The surface covered by this nanobody centers on an exposed loop of a bacterial 8-oxo-dGTP diphosphatase. The loop presents a leucine, a lysine and several backbone groups available for hydrogen bonding, with nonpolar and charged side chains on either side.

Target sequence: MLPIIVTAAILREGETVLITRRPLQSKHGGLWEFPGGKLDPNETPQEGLRRELREELGIDSEVGDIFEVVYFRYPQTPVLILAYECRHLDGVIQNIEVSEHRWVPVTELHRYDILPADAPIIARLQR

Starting nanobody: QVQLQESGGGLVQAGGSLRLSCAASGSVSSIITMGWYRQAPGKEREFVAGISRSGTTEYADSVKGRFTISRDNAKNTVYLQMNSLKPEDTAVYYCAVIDAGMGPGNSSGDDTYDYWGQGTQVTVSS

Computed backbone of the complex, before any changes:
Amino acid sequence: MLPIIVTAAILREGETVLITRRPLQSKHGGLWEFPGGKLDPNETPQEGLRRELREELGIDSEVGDIFEVVYFRYPQTPVLILAYECRHLDGVIQNIEVSEHRWVPVTELHRYDILPADAPIIARLQR
Amino acid sequence: QVQLQESGGGLVQAGGSLRLSCAASGSVSSIITMGWYRQAPGKEREFVAGISRSGTTEYADSVKGRFTISRDNAKNTVYLQMNSLKPEDTAVYYCAVIDAGMGPGNSSGDDTYDYWGQGTQVTVSS
Repeated sequence: MLPIIVTAAILREGETVLITRRPLQSKHGGLWEFPGGKLDPNETPQEGLRRELREELGIDSEVGDIFEVVYFRYPQTPVLILAYECRHLDGVIQNIEVSEHRWVPVTELHRYDILPADAPIIARLQR
Repeated sequence: QVQLQESGGGLVQAGGSLRLSCAASGSVSSIITMGWYRQAPGKEREFVAGISRSGTTEYADSVKGRFTISRDNAKNTVYLQMNSLKPEDTAVYYCAVIDAGMGPGNSSGDDTYDYWGQGTQVTVSS
């Protein structure tokens, strides 16, 4: 089975990274994640990630280098996460398709119920 | 596997109150969000209220101000206090949970919660 391709953004301010929480009515509701989403047909991962950041948070961003690639096997469907370094260019962050956003010190990420598939990204952030 | 057992349903007059409970058992350490859905005859199942492990709550507009969700993490139990009940609240109420270990599933699914109880009937007479 081919994995679902998912993009994720590593947005930094100082020692903090941005995480968002899903609405409680949504799949994985109540879990925190790095902002991003499923790749749509006919777009590059970078285009998709810029689109997701506009849709979820109302911001324009620069998508930089790949930070980490994660293959994670959920019971029903594997995912392939393409996590990119990103820079916030314009716009005030708004909770458009997310229930909450927070800038969290990298050392404090363990206090949040973050998606299991994001564990390797967190580990890399903390090296 | 998670098993959910609802209780507290019944018959009540309009304006009355009921408190629903749902206890989770089995592999409960990965439960993140607990919630309640309801389904009236001939209608689709609809979200009523949810509560995250940290205590954040969300409610359907139709129940805001009348219903209160709470949970006891030590007992893996979620509660729904239903006040000012109306005949329109008549439905089967289902407890449901979101499990961190379950994946996105296929894109066509309407069910967002991973495990479901058997349901408890609430009937509000006028």

Residues are numbered sequentially along each chain, not by an antibody scheme. Every structure and outcome here is a computer prediction, and none comes from an experiment. Each candidate makes one or more swaps in the template, the best binder design so far.

## Candidate 1: positions 32, 51 and 104

The swaps are isoleucine 32 to threonine in CDR1, isoleucine 51 to leucine in CDR2 and proline 104 to valine in CDR3. Ile32 rests against target Gly30, Leu31 and Asp113, Ile51 grazes target Leu24, and Pro104 meets target Tyr74 and Val79.

Predicted binding is far weaker, and no reliable complex emerges. Lost nonpolar packing may contribute, but the three effects cannot be separated.

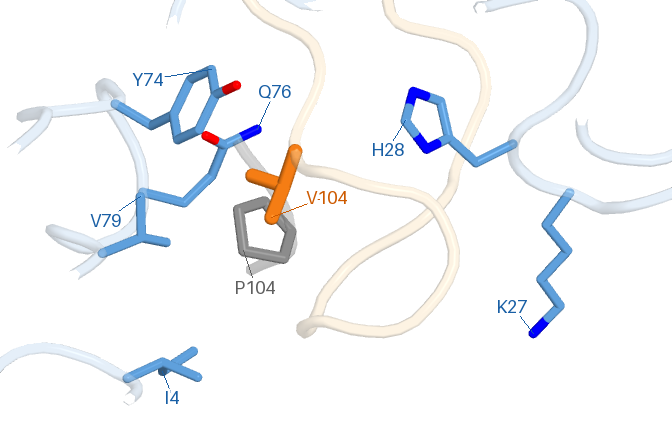
Proline 104 (gray) to valine (orange), with target residues including Tyr74 and Val79 in blue. Throughout, dashed lines are the polar contacts of just the one model drawn; the text follows the consensus of the predictions, so the two can differ.

## Candidate 2: positions 52, 56 and 102

This candidate changes serine 52 to leucine and threonine 56 to aspartate in CDR2, and methionine 102 to leucine in CDR3. Ser52 brushes target Leu24, Thr56 lies against target Arg21 and hydrogen-bonds to it, and Met102 makes a backbone hydrogen bond to target His28.

It comes out far behind in the prediction, with no dependable placement on the target. Crowding at position 52 is one possible cause.

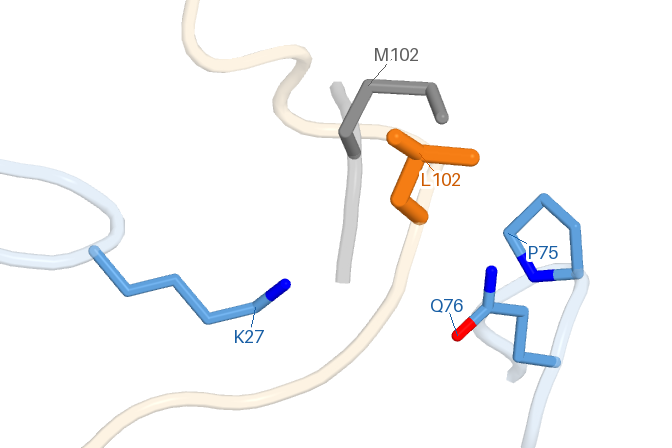
Methionine 102 to leucine, with target Lys27, Pro75 and Gln76.

## Candidate 3: positions 58, 100 and 104

Glutamate 58 to aspartate in CDR2 joins alanine 100 to leucine and proline 104 to alanine in CDR3. Glu58 lies along target Pro23 and Leu24, hydrogen-bonding to the latter's backbone. Ala100 contacts target Leu31 and Pro116, and Pro104 contacts target Tyr74 and Val79.

The combination is computed to be strongly unfavorable, and its binding geometry is uncertain. Aspartate may be too short to reach the backbone, or leucine too bulky for its site.

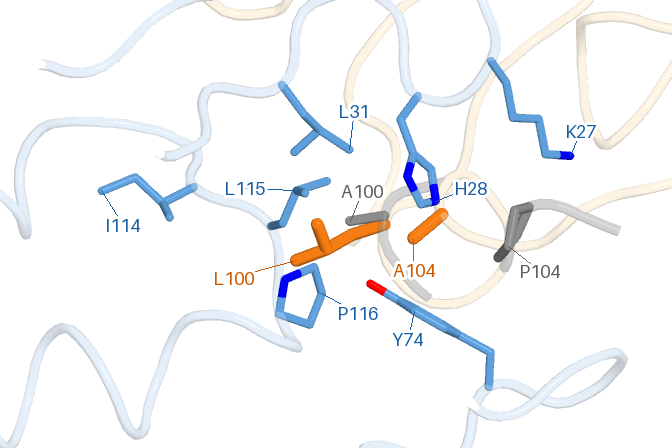
Proline 104 to alanine and alanine 100 to leucine, overlaid on the template's pose near target Leu31, Tyr74 and Pro116.

## Candidate 4: positions 51, 104 and 112

The swaps are isoleucine 51 to valine, proline 104 to tyrosine and threonine 112 to asparagine. Ile51 grazes target Leu24, and Pro104 meets target Tyr74 and Val79. Thr112, in CDR3, hydrogen-bonds to the backbone of target Gln25 and rests against Ser26 and Lys27 beside it.

This candidate is predicted to bind more tightly and becomes the template. Tyr104 reaches target Ile4, His28, Lys38 and Val79, while Val51 remains peripheral. Asn112 keeps threonine's contacts and adds a hydrogen bond to the backbone of target Lys27, to which binder Asp111 also gains a backbone hydrogen bond. The broad ring and extra bonds plausibly help, although no swap is tested alone.

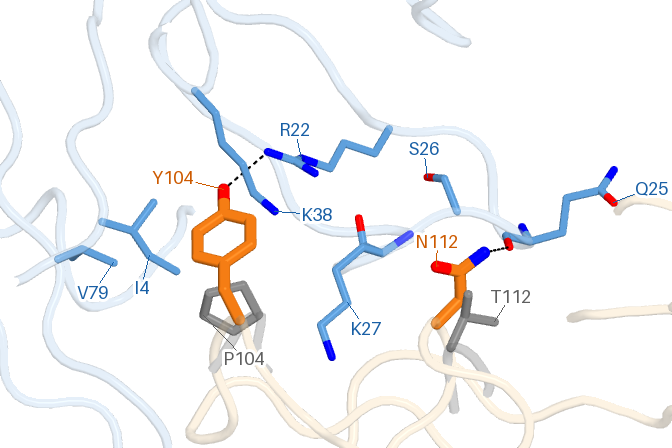
Proline 104 to tyrosine and threonine 112 to asparagine, with target Ile4, Gln25, Lys27, Lys38 and Val79.

## Candidate 5: positions 32, 52 and 114

Here isoleucine 32 to phenylalanine accompanies serine 52 to threonine and aspartate 114 to arginine. Ile32 covers target Gly30, Leu31 and Asp113, Ser52 brushes target Leu24, and Asp114 in CDR3 forms a salt bridge with target Lys27.

Together they are predicted to diminish binding greatly. Phe32 loses target Gly30, Thr52 presses against target Leu24, and Arg114 finds no lasting partner. Target Arg21 also trades binder Thr56 for a salt bridge with binder Glu58. Reversing a charge beside lysine is a plausible cost, but so is the rearrangement of CDR2 contacts.

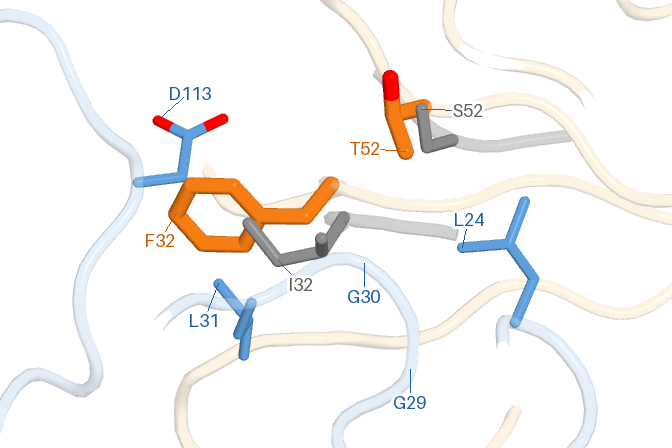
Isoleucine 32 to phenylalanine and serine 52 to threonine, with target Leu24, Gly30, Leu31 and Asp113.

## Candidate 6: position 113

Tyrosine 113 to phenylalanine removes one hydroxyl from CDR3. The tyrosine lies against target Leu24 and Gln25 and hydrogen-bonds to the leucine's backbone.

Predicted binding is weaker. The ring retains only target Gln25, and the bond from binder Asp111 to target Lys27 also disappears. The hydroxyl probably anchors this stretch of CDR3 to the target loop.

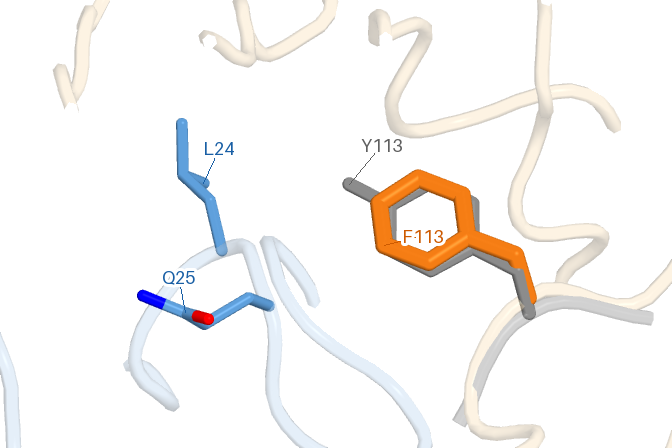
Tyrosine 113 to phenylalanine, with target Leu24 and Gln25.

## Candidate 7: position 57

Threonine 57 to serine removes a methyl group from a CDR2 residue that only skims target Leu24.

Predicted binding is essentially unchanged, and the template keeps threonine. Serine makes the same faint contact, suggesting that the methyl contributes little.

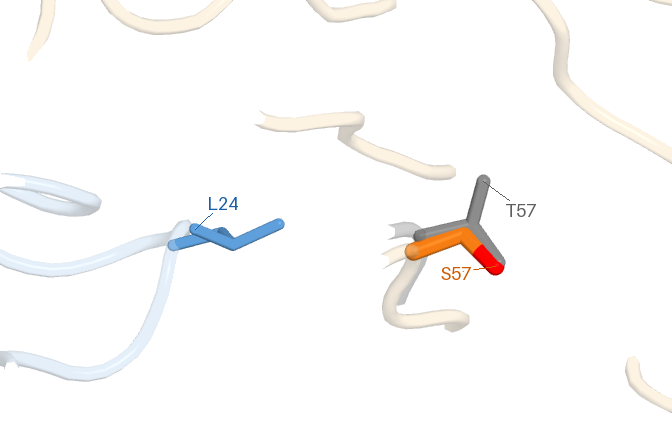
Threonine 57 to serine, with target Leu24.

## Candidate 8: position 51

Valine 51 to leucine lengthens a side chain in marginal contact with target Leu24.

The candidate comes out behind in the prediction. Leucine's contact is equally marginal, so the interface does not explain the result. A side chain branched near the backbone, like valine or the original isoleucine, may support CDR2 better.

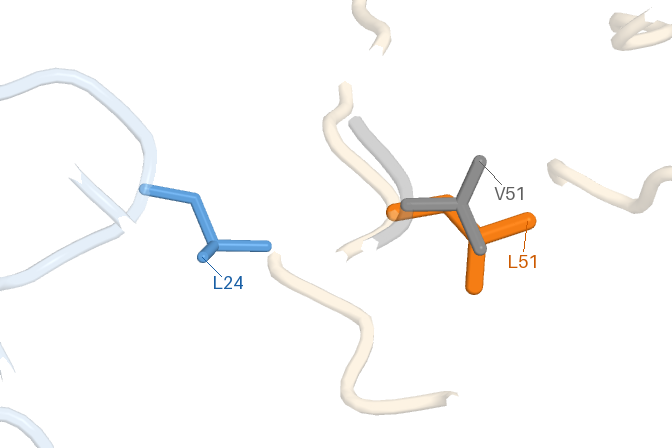
Valine 51 to leucine, with target Leu24.

## Candidate 9: position 32

Isoleucine 32 to valine trims the side chain lying over target Gly30, Leu31 and Asp113.

The two designs come out about level in the prediction, so isoleucine stays. Valine preserves all three contacts, while a little added packing elsewhere accompanies loss of the bond from binder Asp111 to target Lys27. Either branched, nonpolar residue seems to fit.

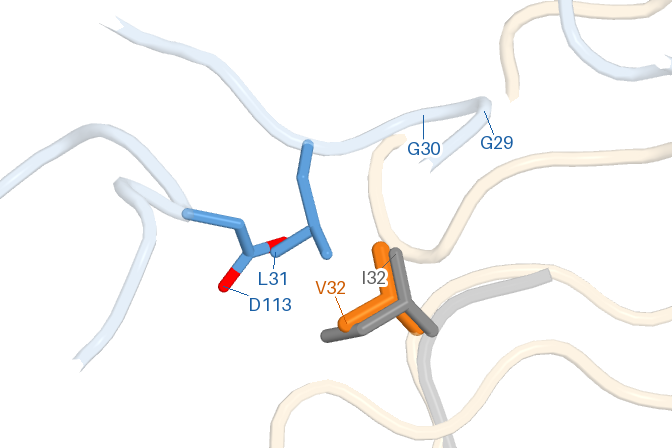
Isoleucine 32 to valine, with target Gly30, Leu31 and Asp113.

## Candidate 10: position 103

Glycine 103 to aspartate adds a charged side chain to CDR3. In the template, the glycine makes backbone hydrogen bonds to target Lys27 and Gln76.

The candidate is predicted to bind much more weakly. Asp103 bonds to target His28 and Gln76 and touches target Tyr74, but neither it nor binder Asp111 holds target Lys27. Binder Tyr104 changes partners as well. Glycine may permit a loop shape that aspartate disfavors, a cost the new contacts do not repay.

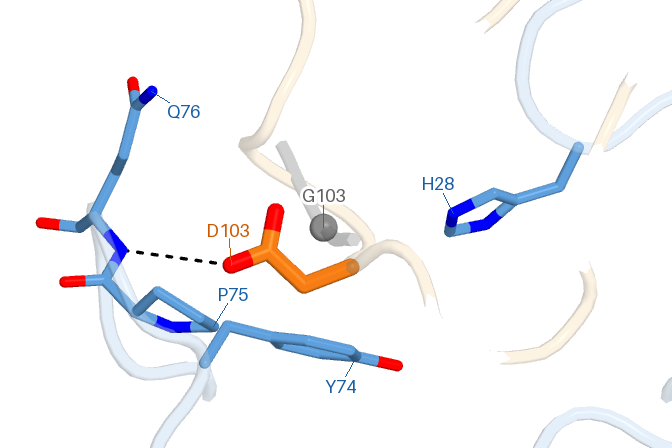
Glycine 103 to aspartate, with target His28, Tyr74 and Gln76.

## Candidate 11: position 52

Serine 52 to phenylalanine puts an aromatic ring where a small polar group brushes target Leu24.

The swap is computed to be highly unfavorable, and the nanobody cannot be placed with confidence. Space is probably limited here. The earlier leucine and threonine candidates fit that reading, although both carry other swaps.

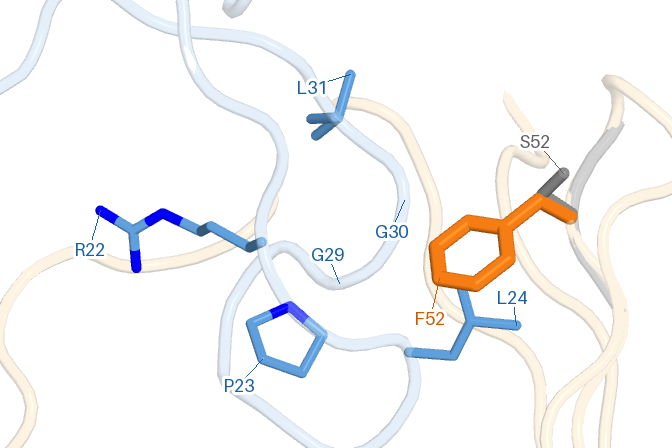
Serine 52 to phenylalanine, overlaid on the template's pose near target Pro23, Leu24 and Gly29.

## Candidate 12: position 100

Alanine 100 to asparagine replaces a methyl group nestled against target Leu31 and Pro116 with a polar side chain.

The swap is predicted to boost binding and is carried into the template. Asn100 itself only grazes those residues. Binder Met102 gives up its backbone bond to target His28 and settles against target Phe72 and Pro116, while Tyr104 leaves target Ile4 and His28 and meets target Pro75. The benefit appears indirect, perhaps from a loop adjustment that brings methionine onto a nonpolar patch.

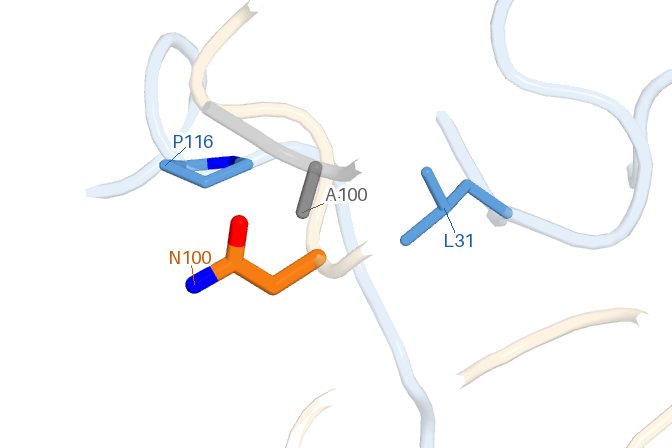
Alanine 100 to asparagine, with target Leu31 and Pro116.

## Candidate 13: position 51

Valine 51 to phenylalanine introduces a ring at the base of CDR2, where valine scarcely reaches target Leu24.

Predicted binding is far weaker, with no trustworthy complex to inspect. Together with the smaller penalty for leucine, this suggests that shape and bulk here matter to the nanobody's own packing.

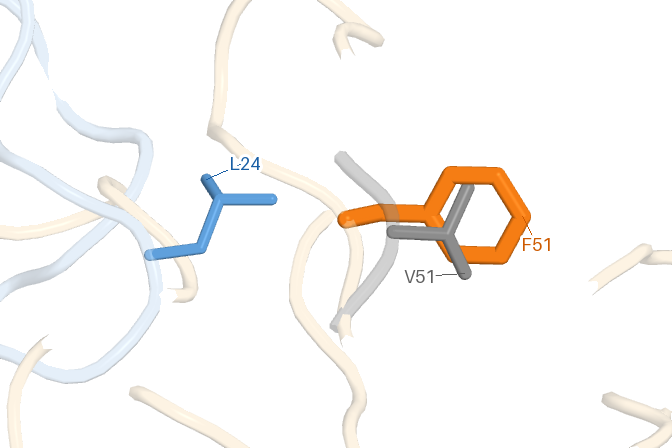
Valine 51 to phenylalanine, overlaid on the template's pose with target Leu24.

## Candidate 14: positions 58, 99 and 101

The swaps are glutamate 58 to tyrosine and, in CDR3, aspartate 99 to valine and glycine 101 to isoleucine. Glu58 contacts target Pro23 and Leu24 and bonds to the leucine's backbone. Asp99 skims target Leu31, and Gly101 lightly touches target His28, Leu31, Tyr74 and Pro116.

The candidate comes out far behind in the prediction, its position unresolved. A lost hydrogen bond or a crowded CDR3 could be responsible, but no single swap can be blamed.

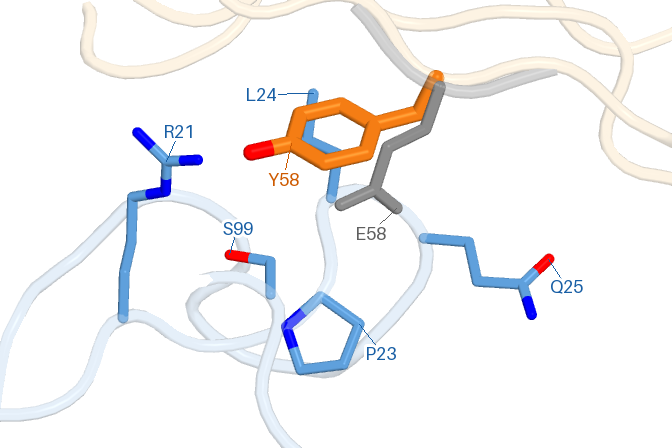
Glutamate 58 to tyrosine, overlaid on the template's pose near target Arg21, Pro23 and Leu24.

## Candidate 15: position 33

Threonine 33 to valine exchanges a hydroxyl for a methyl in CDR1. The threonine leans on target Leu24 and hydrogen-bonds to the backbone of target Gly29.

This is predicted to diminish binding sharply. Valine keeps the packing but loses the bond, target Arg21 again trades binder Thr56 for Glu58, and binder Asp111 releases target Lys27. Because threonine and valine are so alike in shape, the missing hydroxyl is the likely cause.

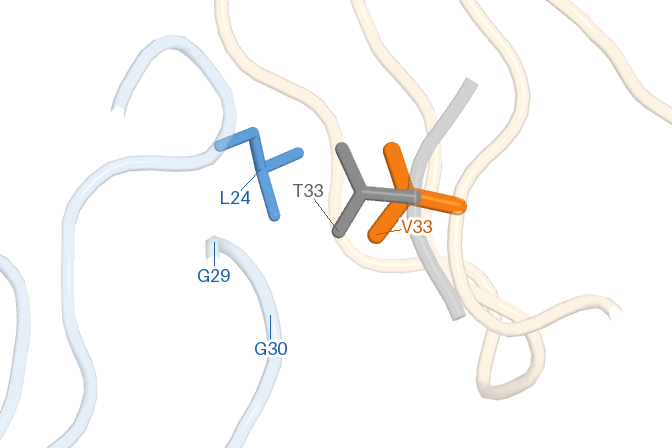
Threonine 33 to valine, with target Leu24, Gly29 and Gly30.

## Candidate 16: position 32

Isoleucine 32 to arginine places a long, positive side chain where isoleucine covers target Gly30, Leu31 and Asp113.

The candidate is predicted to bind far more weakly and yields no convincing complex. Despite the nearby negative charge, the site seems to prefer a compact nonpolar group, consistent with its tolerance of valine.

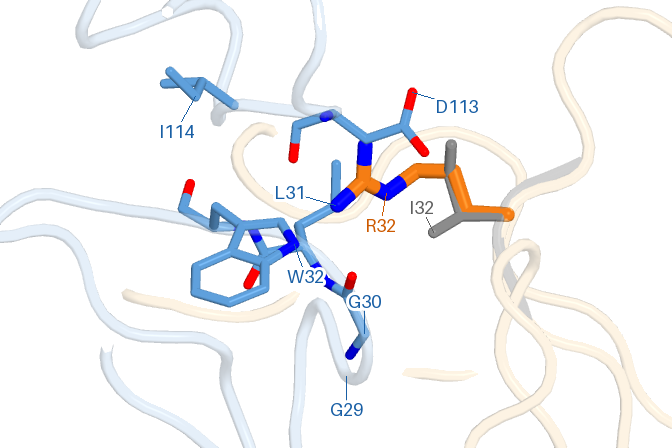
Isoleucine 32 to arginine, overlaid on the template's pose near target Gly30, Leu31 and Asp113.

## Candidate 17: position 53

Arginine 53 to tyrosine puts a neutral ring in CDR2, where the arginine forms a salt bridge with target Asp113.

The swap is computed to be strongly unfavorable, leaving the binding arrangement uncertain. Tyrosine cannot supply the positive charge, so loss of the ion pair is the simplest inference.

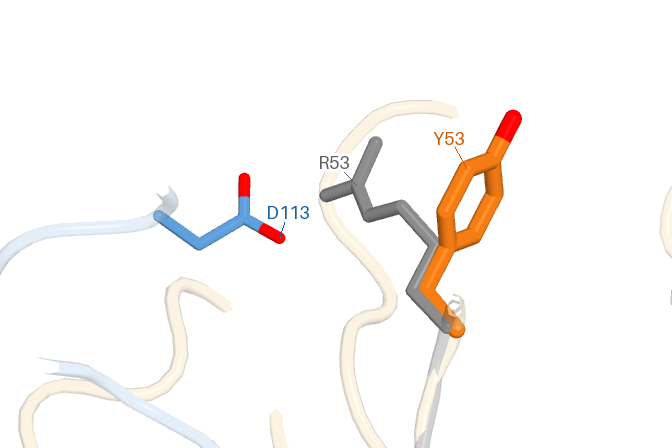
Arginine 53 to tyrosine, overlaid on the template's pose with target Asp113.

## The resulting design

Candidate 12 is the best overall, with predicted binding far stronger than that of the starting nanobody. It carries isoleucine 51 to valine, alanine 100 to asparagine, proline 104 to tyrosine and threonine 112 to asparagine.

Final sequence: QVQLQESGGGLVQAGGSLRLSCAASGSVSSIITMGWYRQAPGKEREFVAGVSRSGTTEYADSVKGRFTISRDNAKNTVYLQMNSLKPEDTAVYYCAVIDNGMGYGNSSGDDNYDYWGQGTQVTVSS

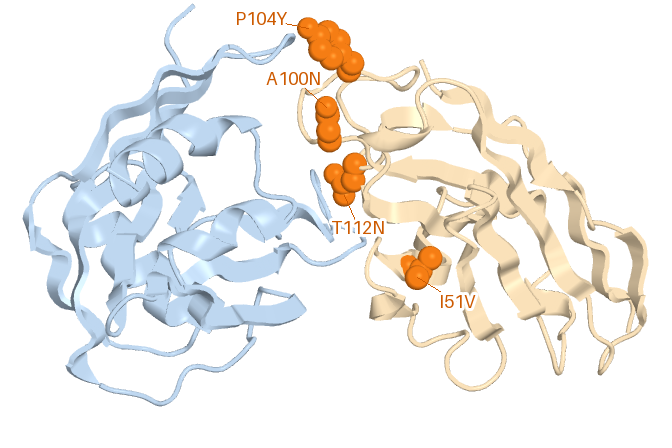
The final complex, with the target pale blue, the binder pale orange and the swapped side chains as orange spheres.

## What the target asks of a binder

The predictions favor a binder that surrounds target Leu24 while hydrogen-bonding to the backbone of its loop. Single swaps support hydroxyls at binder Thr33 and Tyr113, and binder Tyr37, Glu58 and Asn112 supply further modelled bonds. Beside the loop, they favor a compact, branched nonpolar residue at binder position 32 and a positive Arg53 opposite target Asp113, with Thr56 remaining against target Arg21.

In CDR3, the favored arrangement keeps Gly103 and uses Asn100, with Met102 against target Phe72 and Pro116. Binder Tyr104 and Asn112 are supported only as part of a set with Val51.

The predictions disfavor bulk at binder positions 32 and 52, leucine or phenylalanine at 51, aspartate at 103, and removal of the anchoring hydroxyls or the charge at 53.